Refining a minibinder against a Cystobacterineae response regulator domain

The target, a response regulatory domain-containing protein from Cystobacterineae: MLSPIVLISDDEPLVVSALAREARRTGLASVADTTSRHVLELARQHRPAVIILDIHQREDGRDLLARLKQDPETRECKVVILSGVEDQFTRHVCFELGADAYEVKPFDHTFMTRVARMAGLLALSAQGPAASGA

The starting binder, 76 residues long: SPLEAFLRAVRNFGDDPGNEAANARAVRESLRELAERSSDPKLRRKAAAFVPLGESDPSAFNLSNVRIIALILQQP

The predicted pose of the binder on its target:
């Protein structure tokens, strides 16, 4: 069973602070790793519903993504890639590795709401007549 | 096997990264062979998705990216 927690793996402290503030605004707890070294450990420990994963940090985020999706204890966690650049090769490989979404920085005010929806916190409560059902 | 040939090309690239153009070419050729000749239809499909990416942007077949391709193709 996954927890209503977002794990934030990004080596930019201002990005982590902004994401954590947005998570709190939408009702998600957050855990952060600015070093990339503890992502798998934190994911196993907290069983987060969503992991927000930067590509360009000390460890390659694509390698971290692959390891998260190969581990039975963490592969159910949704993984949202939050990348500094749009790159079709990297986008393709991330989806092949099991990413659930790929977003490009900077993120807008709707981003964390979409993450919370993935976490099941806002599953259908924010949908109106114009949105598809889930 | 075609997968073993592809992985050997990636390993050779890692052993001699300064010869980038020749190694990238060898990786692209072995990937094309894998996409055409592997007996595993899932592996053929995965490999085939990468062939045009390397042809349209040869710089995409740098060592870092080809190692990620190798990781994907070795997944069960």
């Amino acid at each position: 069973m996954l927890s209503p927690i977002v794990l934030i793996s990004d080596d930019e402290p201002l990005v982590v602070s902004a994401l954590a503030r947005e998570a709190r605004r939408t009702g998600l707890a957050s855990v952060a790793d600015t070093t990339s070294r503890h992502v798998l450990e934190l994911a196993r420990q907290h069983r987060p519903a969503v992991i927000i994963l930067d590509i360009h940090q000390r460890e390659d985020g694509r390698d971290l993504l692959a390891r998260l999706k190969q581990d039975p204890e963490t592969r159910e966690c949704k993984v949202v890639i939050l990348s500094g650049v749009e790159d079709q090769f990297t986008r393709h490989v991330c989806f092949e590795l099991g990413a659930d979404a790929y977003e490009v920085k900077p993120f807008d005010h709707t981003f964390m709401t979409r993450v919370a929806r993935m976490a099941g916190l806002l599953a259908l409560s924010a949908q109106g007549p114009a949105a598809s059902g889930a | 096997s075609p997968l073993e040939a592809f992985l050997r090309a990636v390993r050779n690239f890692g052993d001699d990264p300064g010869n980038e153009a020749a190694n990238a070419r060898a990786v692209r050729e072995s990937l094309r062979e894998l996409a055409e000749r592997s007996s595993d239809p899932k592996l053929r499909r995965k490999a085939a998705a990468f062939v045009p990416l390397g042809e349209s942007d040869p710089s995409a077949f740098n060592l870092s990216n080809v190692r990620i391709i190798a990781l994907i193709l070795q997944q069960p």

The site is a helical face of the target, where hydrophobic F89, V93 and L97 lie alongside H92, with charged R62 and E96 close by. The binder meets it mainly through its third and fourth helices. Every structure and binding outcome here comes from computation, with nothing measured. Each step makes replacements in the current lead, meaning the best design so far.

Is it true that F50→L/I72→V is predicted to bind more poorly than the starting design? The binder's F50, in helix 3, lies against the target's F89, H92 and V93, and I72, in helix 4, against V93, E96 and L97. No, it is predicted to bind far more strongly, and becomes the current lead. L50 touches only H92, V72 keeps the old partners, and the binder's Q75 now reaches L97. Smaller side chains may let the helices settle better, though neither replacement can take the credit alone.

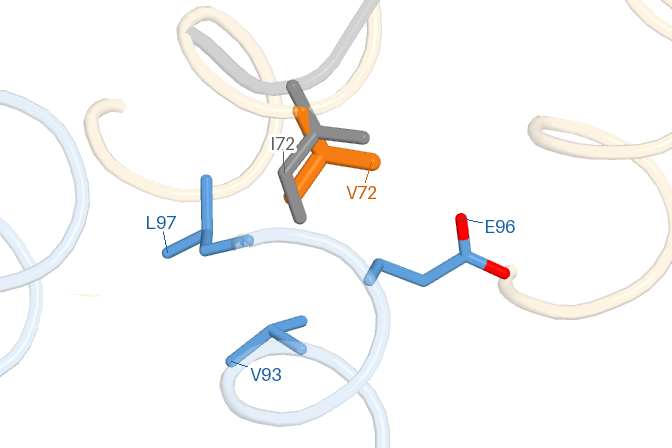
I72→V beside the target's V93, E96 and L97, with the old side chain gray, the new one orange and target residues blue. The close-ups each come from a single predicted structure, whose polar contacts are dashed; the description keeps to bonds found in a majority of the models.

Does R45→N/N65→V strengthen modelled binding? R45, in helix 3, forms a salt bridge with the target's E96, while N65, in helix 4, hydrogen-bonds to the target's R62 and rests on F89. No, predicted binding gets much weaker. The variant has no reliable docked arrangement. Asparagine lacks arginine's charge and valine's side chain cannot hydrogen-bond, so either loss could contribute.

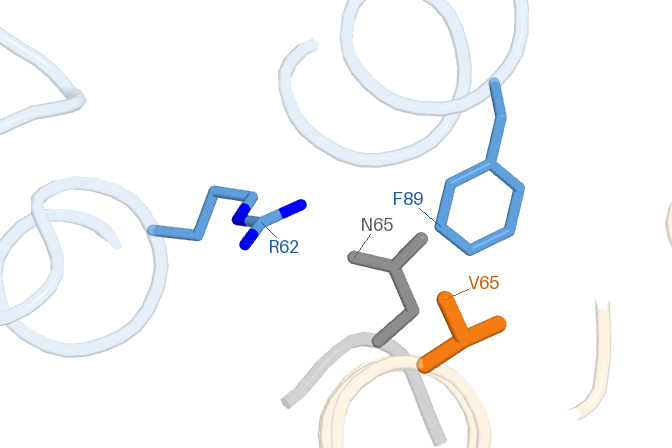
N65→V with the target's R62 and F89.

Would L50→S/N65→Y be expected to disrupt binding? L50 contacts the target's H92, and N65 bridges R62 and F89. Yes, the prediction is severe disruption. The binder cannot be placed with confidence. Serine gives up hydrophobic surface, and tyrosine may be too bulky for the asparagine's spot.

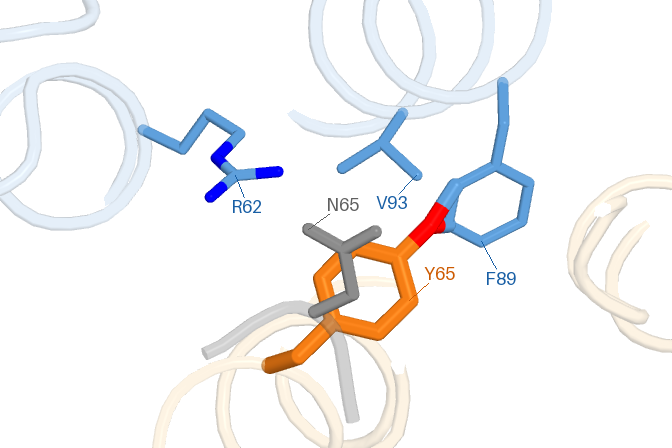
N65→Y near the target's R62, F89 and V93.

Is R45→H, at the arginine paired with the target's E96, an improvement? No, it is predicted to be on par, and the current lead stays. H45 makes no lasting contact with the target, which suggests the salt bridge adds little.

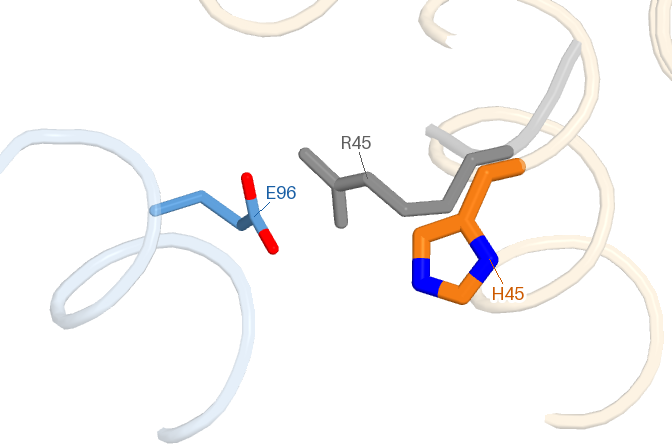
R45→H and the target's E96.

Does L50→I, at the leucine touching the target's H92, lower the computed affinity? No, predicted binding is stronger, and I50 is carried forward. It only grazes the target's F89 and H92, so contacts do not explain the gain. Isoleucine, which branches nearer the backbone, may simply fit better.

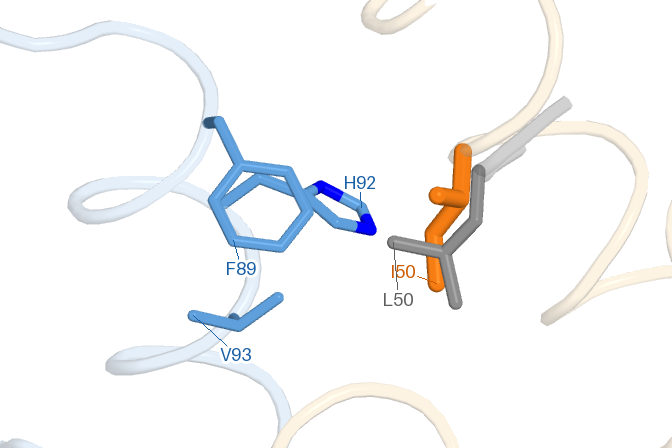
L50→I beside the target's F89, H92 and V93.

Does R45→A/L71→F tighten the modelled interaction? R45 pairs with the target's E96, and L71, in helix 4, sits against the target's A66 and L97. No, computed binding falls sharply. A45 has no stable contact, while F71 keeps both partners. Since histidine was tolerated at 45, suspicion falls on the bulkier ring at 71, but this pair cannot settle it.

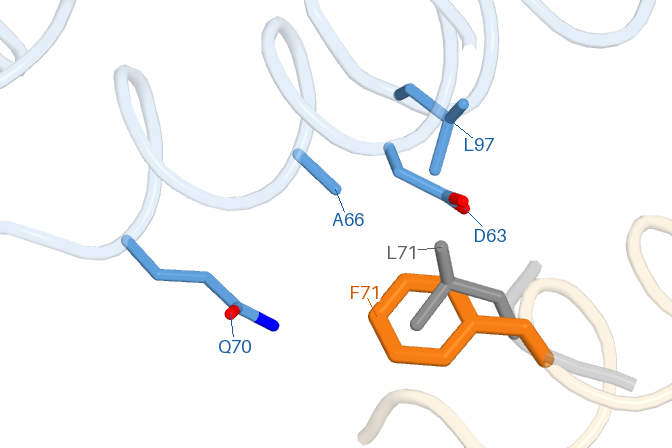
L71→F among the target's D63, A66, Q70 and L97.

Would L53→M/N65→Q upset computed binding? L53, in helix 3, nestles against the target's Q88, F89 and H92, and N65 holds R62 and F89. Yes, binding is predicted to weaken. M53 keeps its partners and the binder's F61 gains contact with F89, but Q65 touches F89 without bonding to R62. Glutamine's extra carbon may put its amide out of position.

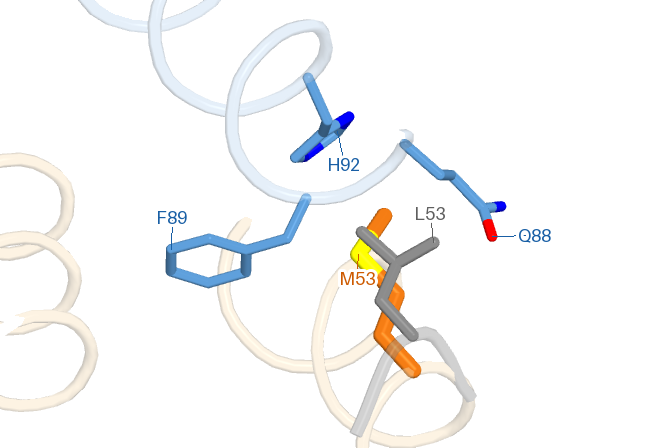
L53→M against the target's Q88, F89 and H92.

Does L71→G, which removes the side chain lying on the target's A66 and L97, improve on the current lead? No, the prediction is a large setback. G71 makes no steady contact. Glycine also tends to destabilize helices, so the cost may include a looser helix 4.

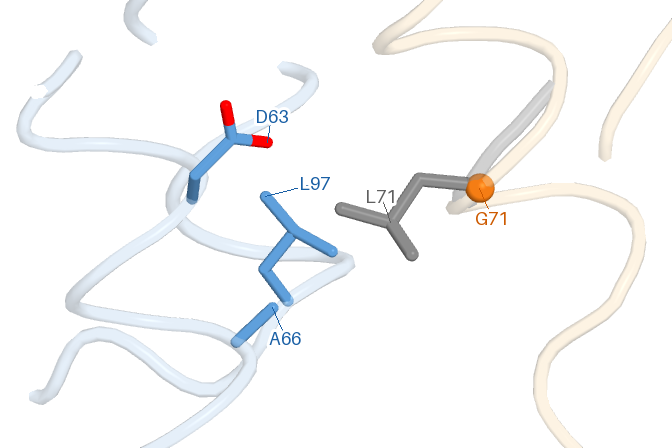
L71→G near the target's D63, A66 and L97.

Is A49→T/I68→Q expected to be a poorer binder than the current lead? A49, in helix 3, just brushes the target's H92, while I68, in helix 4, lies against the target's R62 and V93. Yes, it is predicted to be far poorer. T49 rests on H92 and hydrogen-bonds to it, and Q68 keeps R62 and bonds to the target's D63, but loses V93. The new hydrogen bonds apparently cannot repay the lost hydrophobic packing, perhaps because polar groups must shed water to make them.

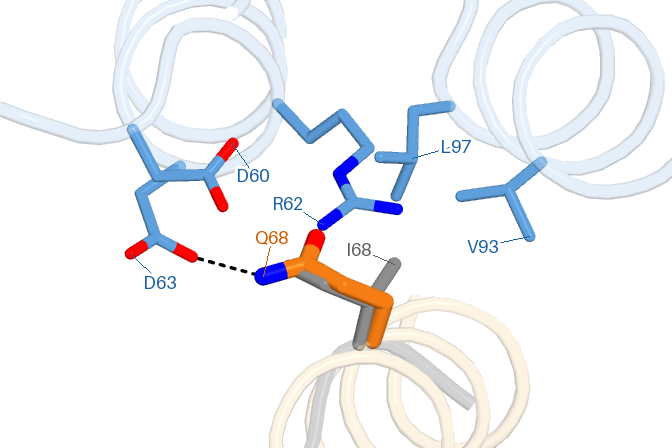
I68→Q among the target's D60, R62, D63, V93 and L97.

Does A49→K/L71→W strengthen predicted binding? A49 has only a glancing contact with the target's H92, and L71 meets A66 and L97. No, modelled binding is much weaker. No trustworthy complex emerges. Both replacements add considerable bulk, and either might keep the helices from seating.

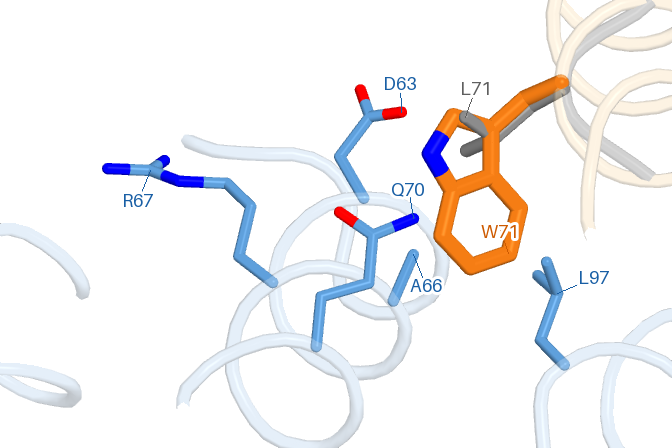
L71→W, laid onto the earlier design's pose, near the target's D63, A66, R67, Q70 and L97.

Would K46→Y, at a helix 3 lysine that skims the target's E96, disrupt modelled binding? Yes, the predicted loss is large. Y46 presses against the target's H92 and E96, but the binder's V72 loses V93 and E96. The ring seems to win its own contacts by propping helix 4 away from the surface.

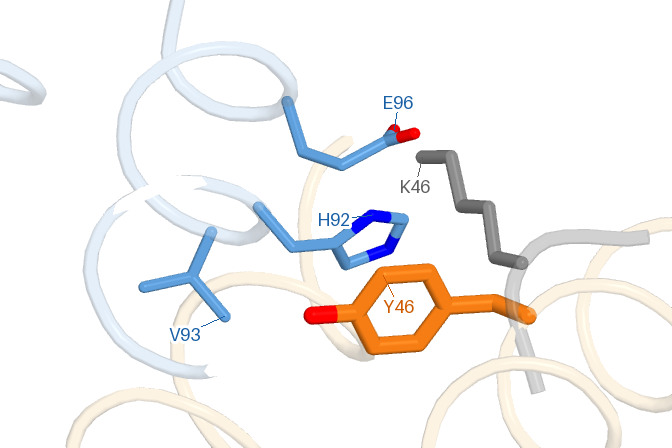
K46→Y with the target's H92, V93 and E96.

Is E33→D/A60→V an improvement? E33, in helix 2, has no regular contact with the target, while the binder's A60, in a loop, touches the target's F89. Yes, it is a predicted improvement, and both replacements join the current lead. D33 stays clear of the target and V60 still meets F89, while the binder's L71 loses A66 and L97. Valine covering more of the aromatic ring is a plausible reason, though it is not tested alone.

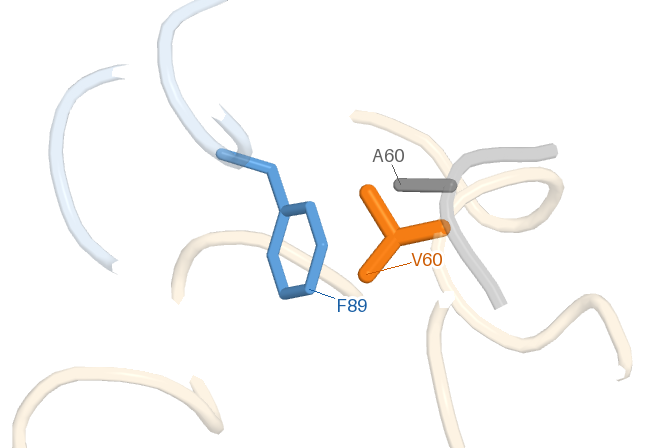
A60→V beside the target's F89.

Is it true that N65→D, at the asparagine linking the target's R62 and F89, is expected to bind more poorly? Yes, predicted binding is weaker. D65 keeps F89 and even forms a salt bridge with R62. A charge beside a hydrophobic ring may cost more in lost hydration than the bridge returns, making a neutral amide the better match.

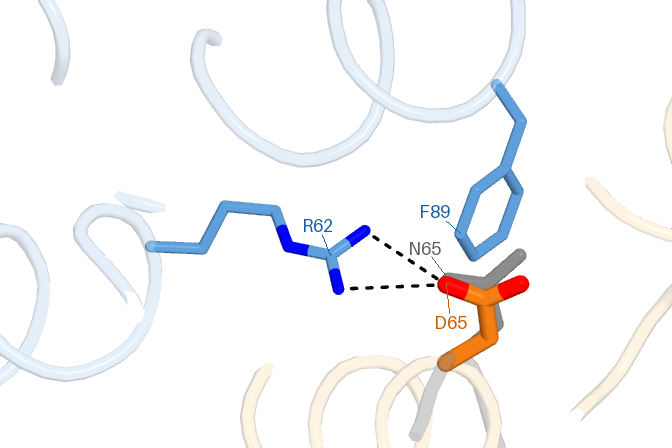
N65→D with the target's R62 and F89.

Does V60→Y/N65→I give stronger computed binding? Both old side chains touch the target's F89, and N65 also bonds to R62. No, binding is expected to be far weaker. The prediction finds no convincing placement. Isoleucine cannot supply that hydrogen bond, and tyrosine may crowd the space around F89.

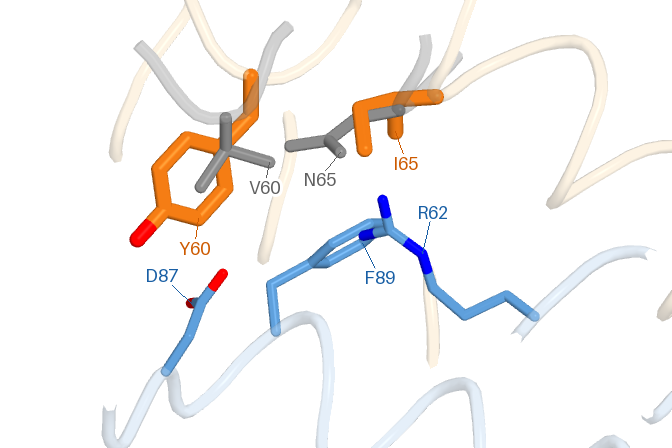
V60→Y/N65→I near the target's R62, D87 and F89.

Would L53→E/I69→V be expected to disturb binding? L53 spans the target's Q88, F89 and H92, and I69, in helix 4, also leans on F89. Yes, computed binding declines. Both new residues touch F89, but E53 loses Q88 and H92. A carboxylate probably suits this ring poorly, and the smaller valine may cover less of it.

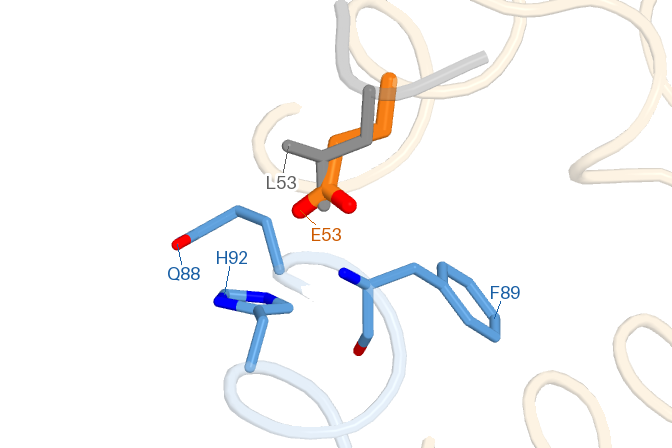
L53→E beside the target's Q88, F89 and H92.

Does L53→K/N65→L improve on the current lead? Both positions contact the target's F89, with L53 also reaching Q88 and H92, and N65 reaching R62. No, it is predicted to be much worse. Its docking is too uncertain to read contacts from. The pair puts a charge in a hydrophobic position and removes a hydrogen-bonding group, and either could hurt.

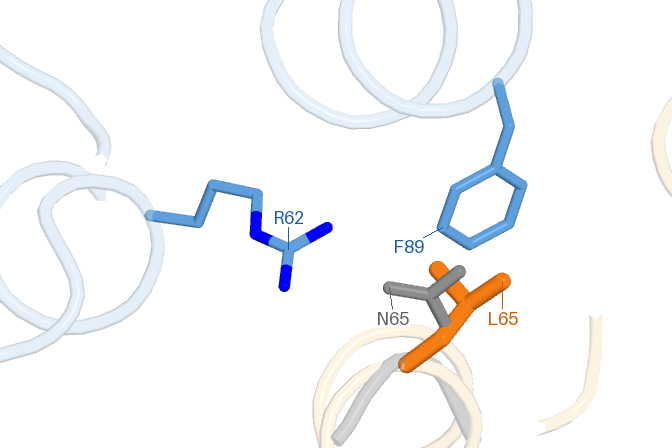
N65→L, laid onto the earlier design's pose, with the target's R62 and F89.

Is N65→L/Q75→Y predicted to bind more poorly than the current lead? N65 engages the target's R62 and F89, while Q75, in the loop after helix 4, rests on the target's L97. Yes, its computed binding is far weaker. Again there is no dependable bound structure. Leucine is close to asparagine in size, which points to the missing amide, although Y75 may share the blame.

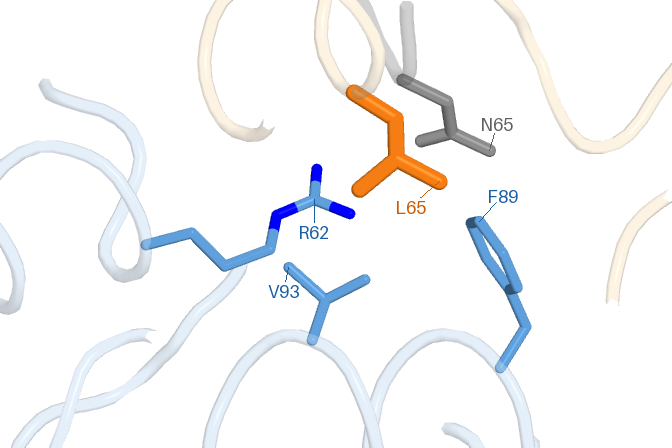
N65→L near the target's R62, F89 and V93.

Does I50→T/Q75→N strengthen modelled binding? In the current lead, I50 lies against the target's F89, and Q75 against L97. No, predicted binding gets weaker. T50 makes only faint contact with F89 and H92, and N75 trades L97 for a hydrogen bond to the backbone of the target's E96. Both give up nonpolar contact, which the new bond seemingly fails to offset.

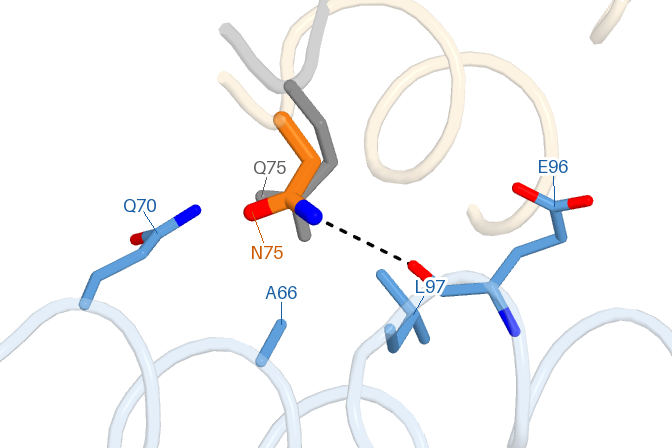
Q75→N among the target's A66, Q70, E96 and L97.

Would I69→L, at an isoleucine resting on the target's F89, disrupt computed binding? No, predicted binding looks undisturbed, and the current lead stays. L69 only brushes F89, while the binder's I50 gains the target's H92 and L53 loses it. The neighboring contacts appear to rearrange at little net cost.

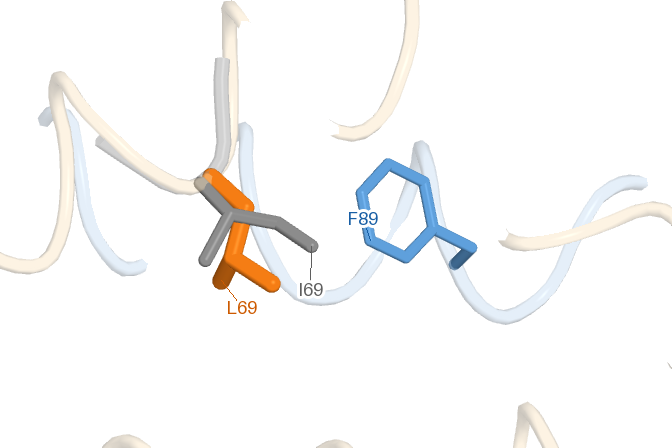
I69→L and the target's F89.

The best design overall carries E33→D/F50→I/A60→V/I72→V. It is predicted to bind far better than the start, with a confidently modelled interface.

Its sequence: SPLEAFLRAVRNFGDDPGNEAANARAVRESLRDLAERSSDPKLRRKAAAIVPLGESDPSVFNLSNVRIIALVLQQP

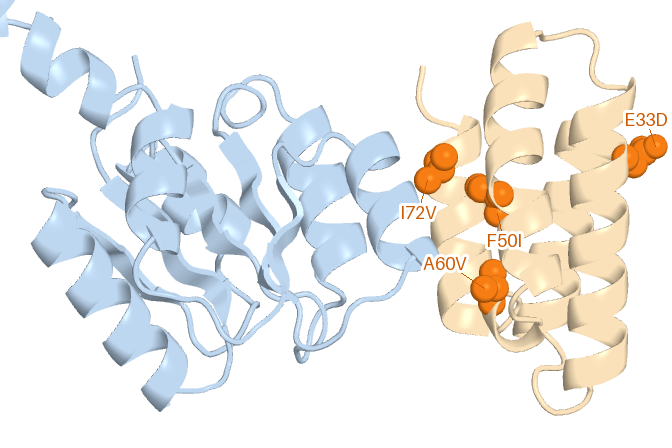
The final complex, with the target pale blue, the binder pale orange and side chains that differ from the start as orange spheres.

The predictions favor a binder that surrounds the target's F89 with moderately sized aliphatic side chains: I50, L53, V60 and isoleucine or leucine at 69. Along helix 4, the binder's I68 and V72 cover the target's V93, and V72 and Q75 reach L97. Leucine is also preferred at binder position 71, even though its direct contacts fade in the final model.

At the target's R62, the predictions favor neutral hydrogen-bonding partners, the binder's S64 and N65. Every variant that replaces N65 fares worse, although only aspartate is tested alone. The salt bridge from the binder's R45 to the target's E96 looks more negotiable.

The predictions disfavor tyrosine at binder position 46 and glycine at 71. With less certainty, because the replacements come in pairs, they also disfavor large rings at 60, 65, 71 and 75, charges at 53, and polar side chains at 50 and 68. On this surface, a new hydrogen bond or salt bridge appears to be worth less than a snug hydrophobic fit.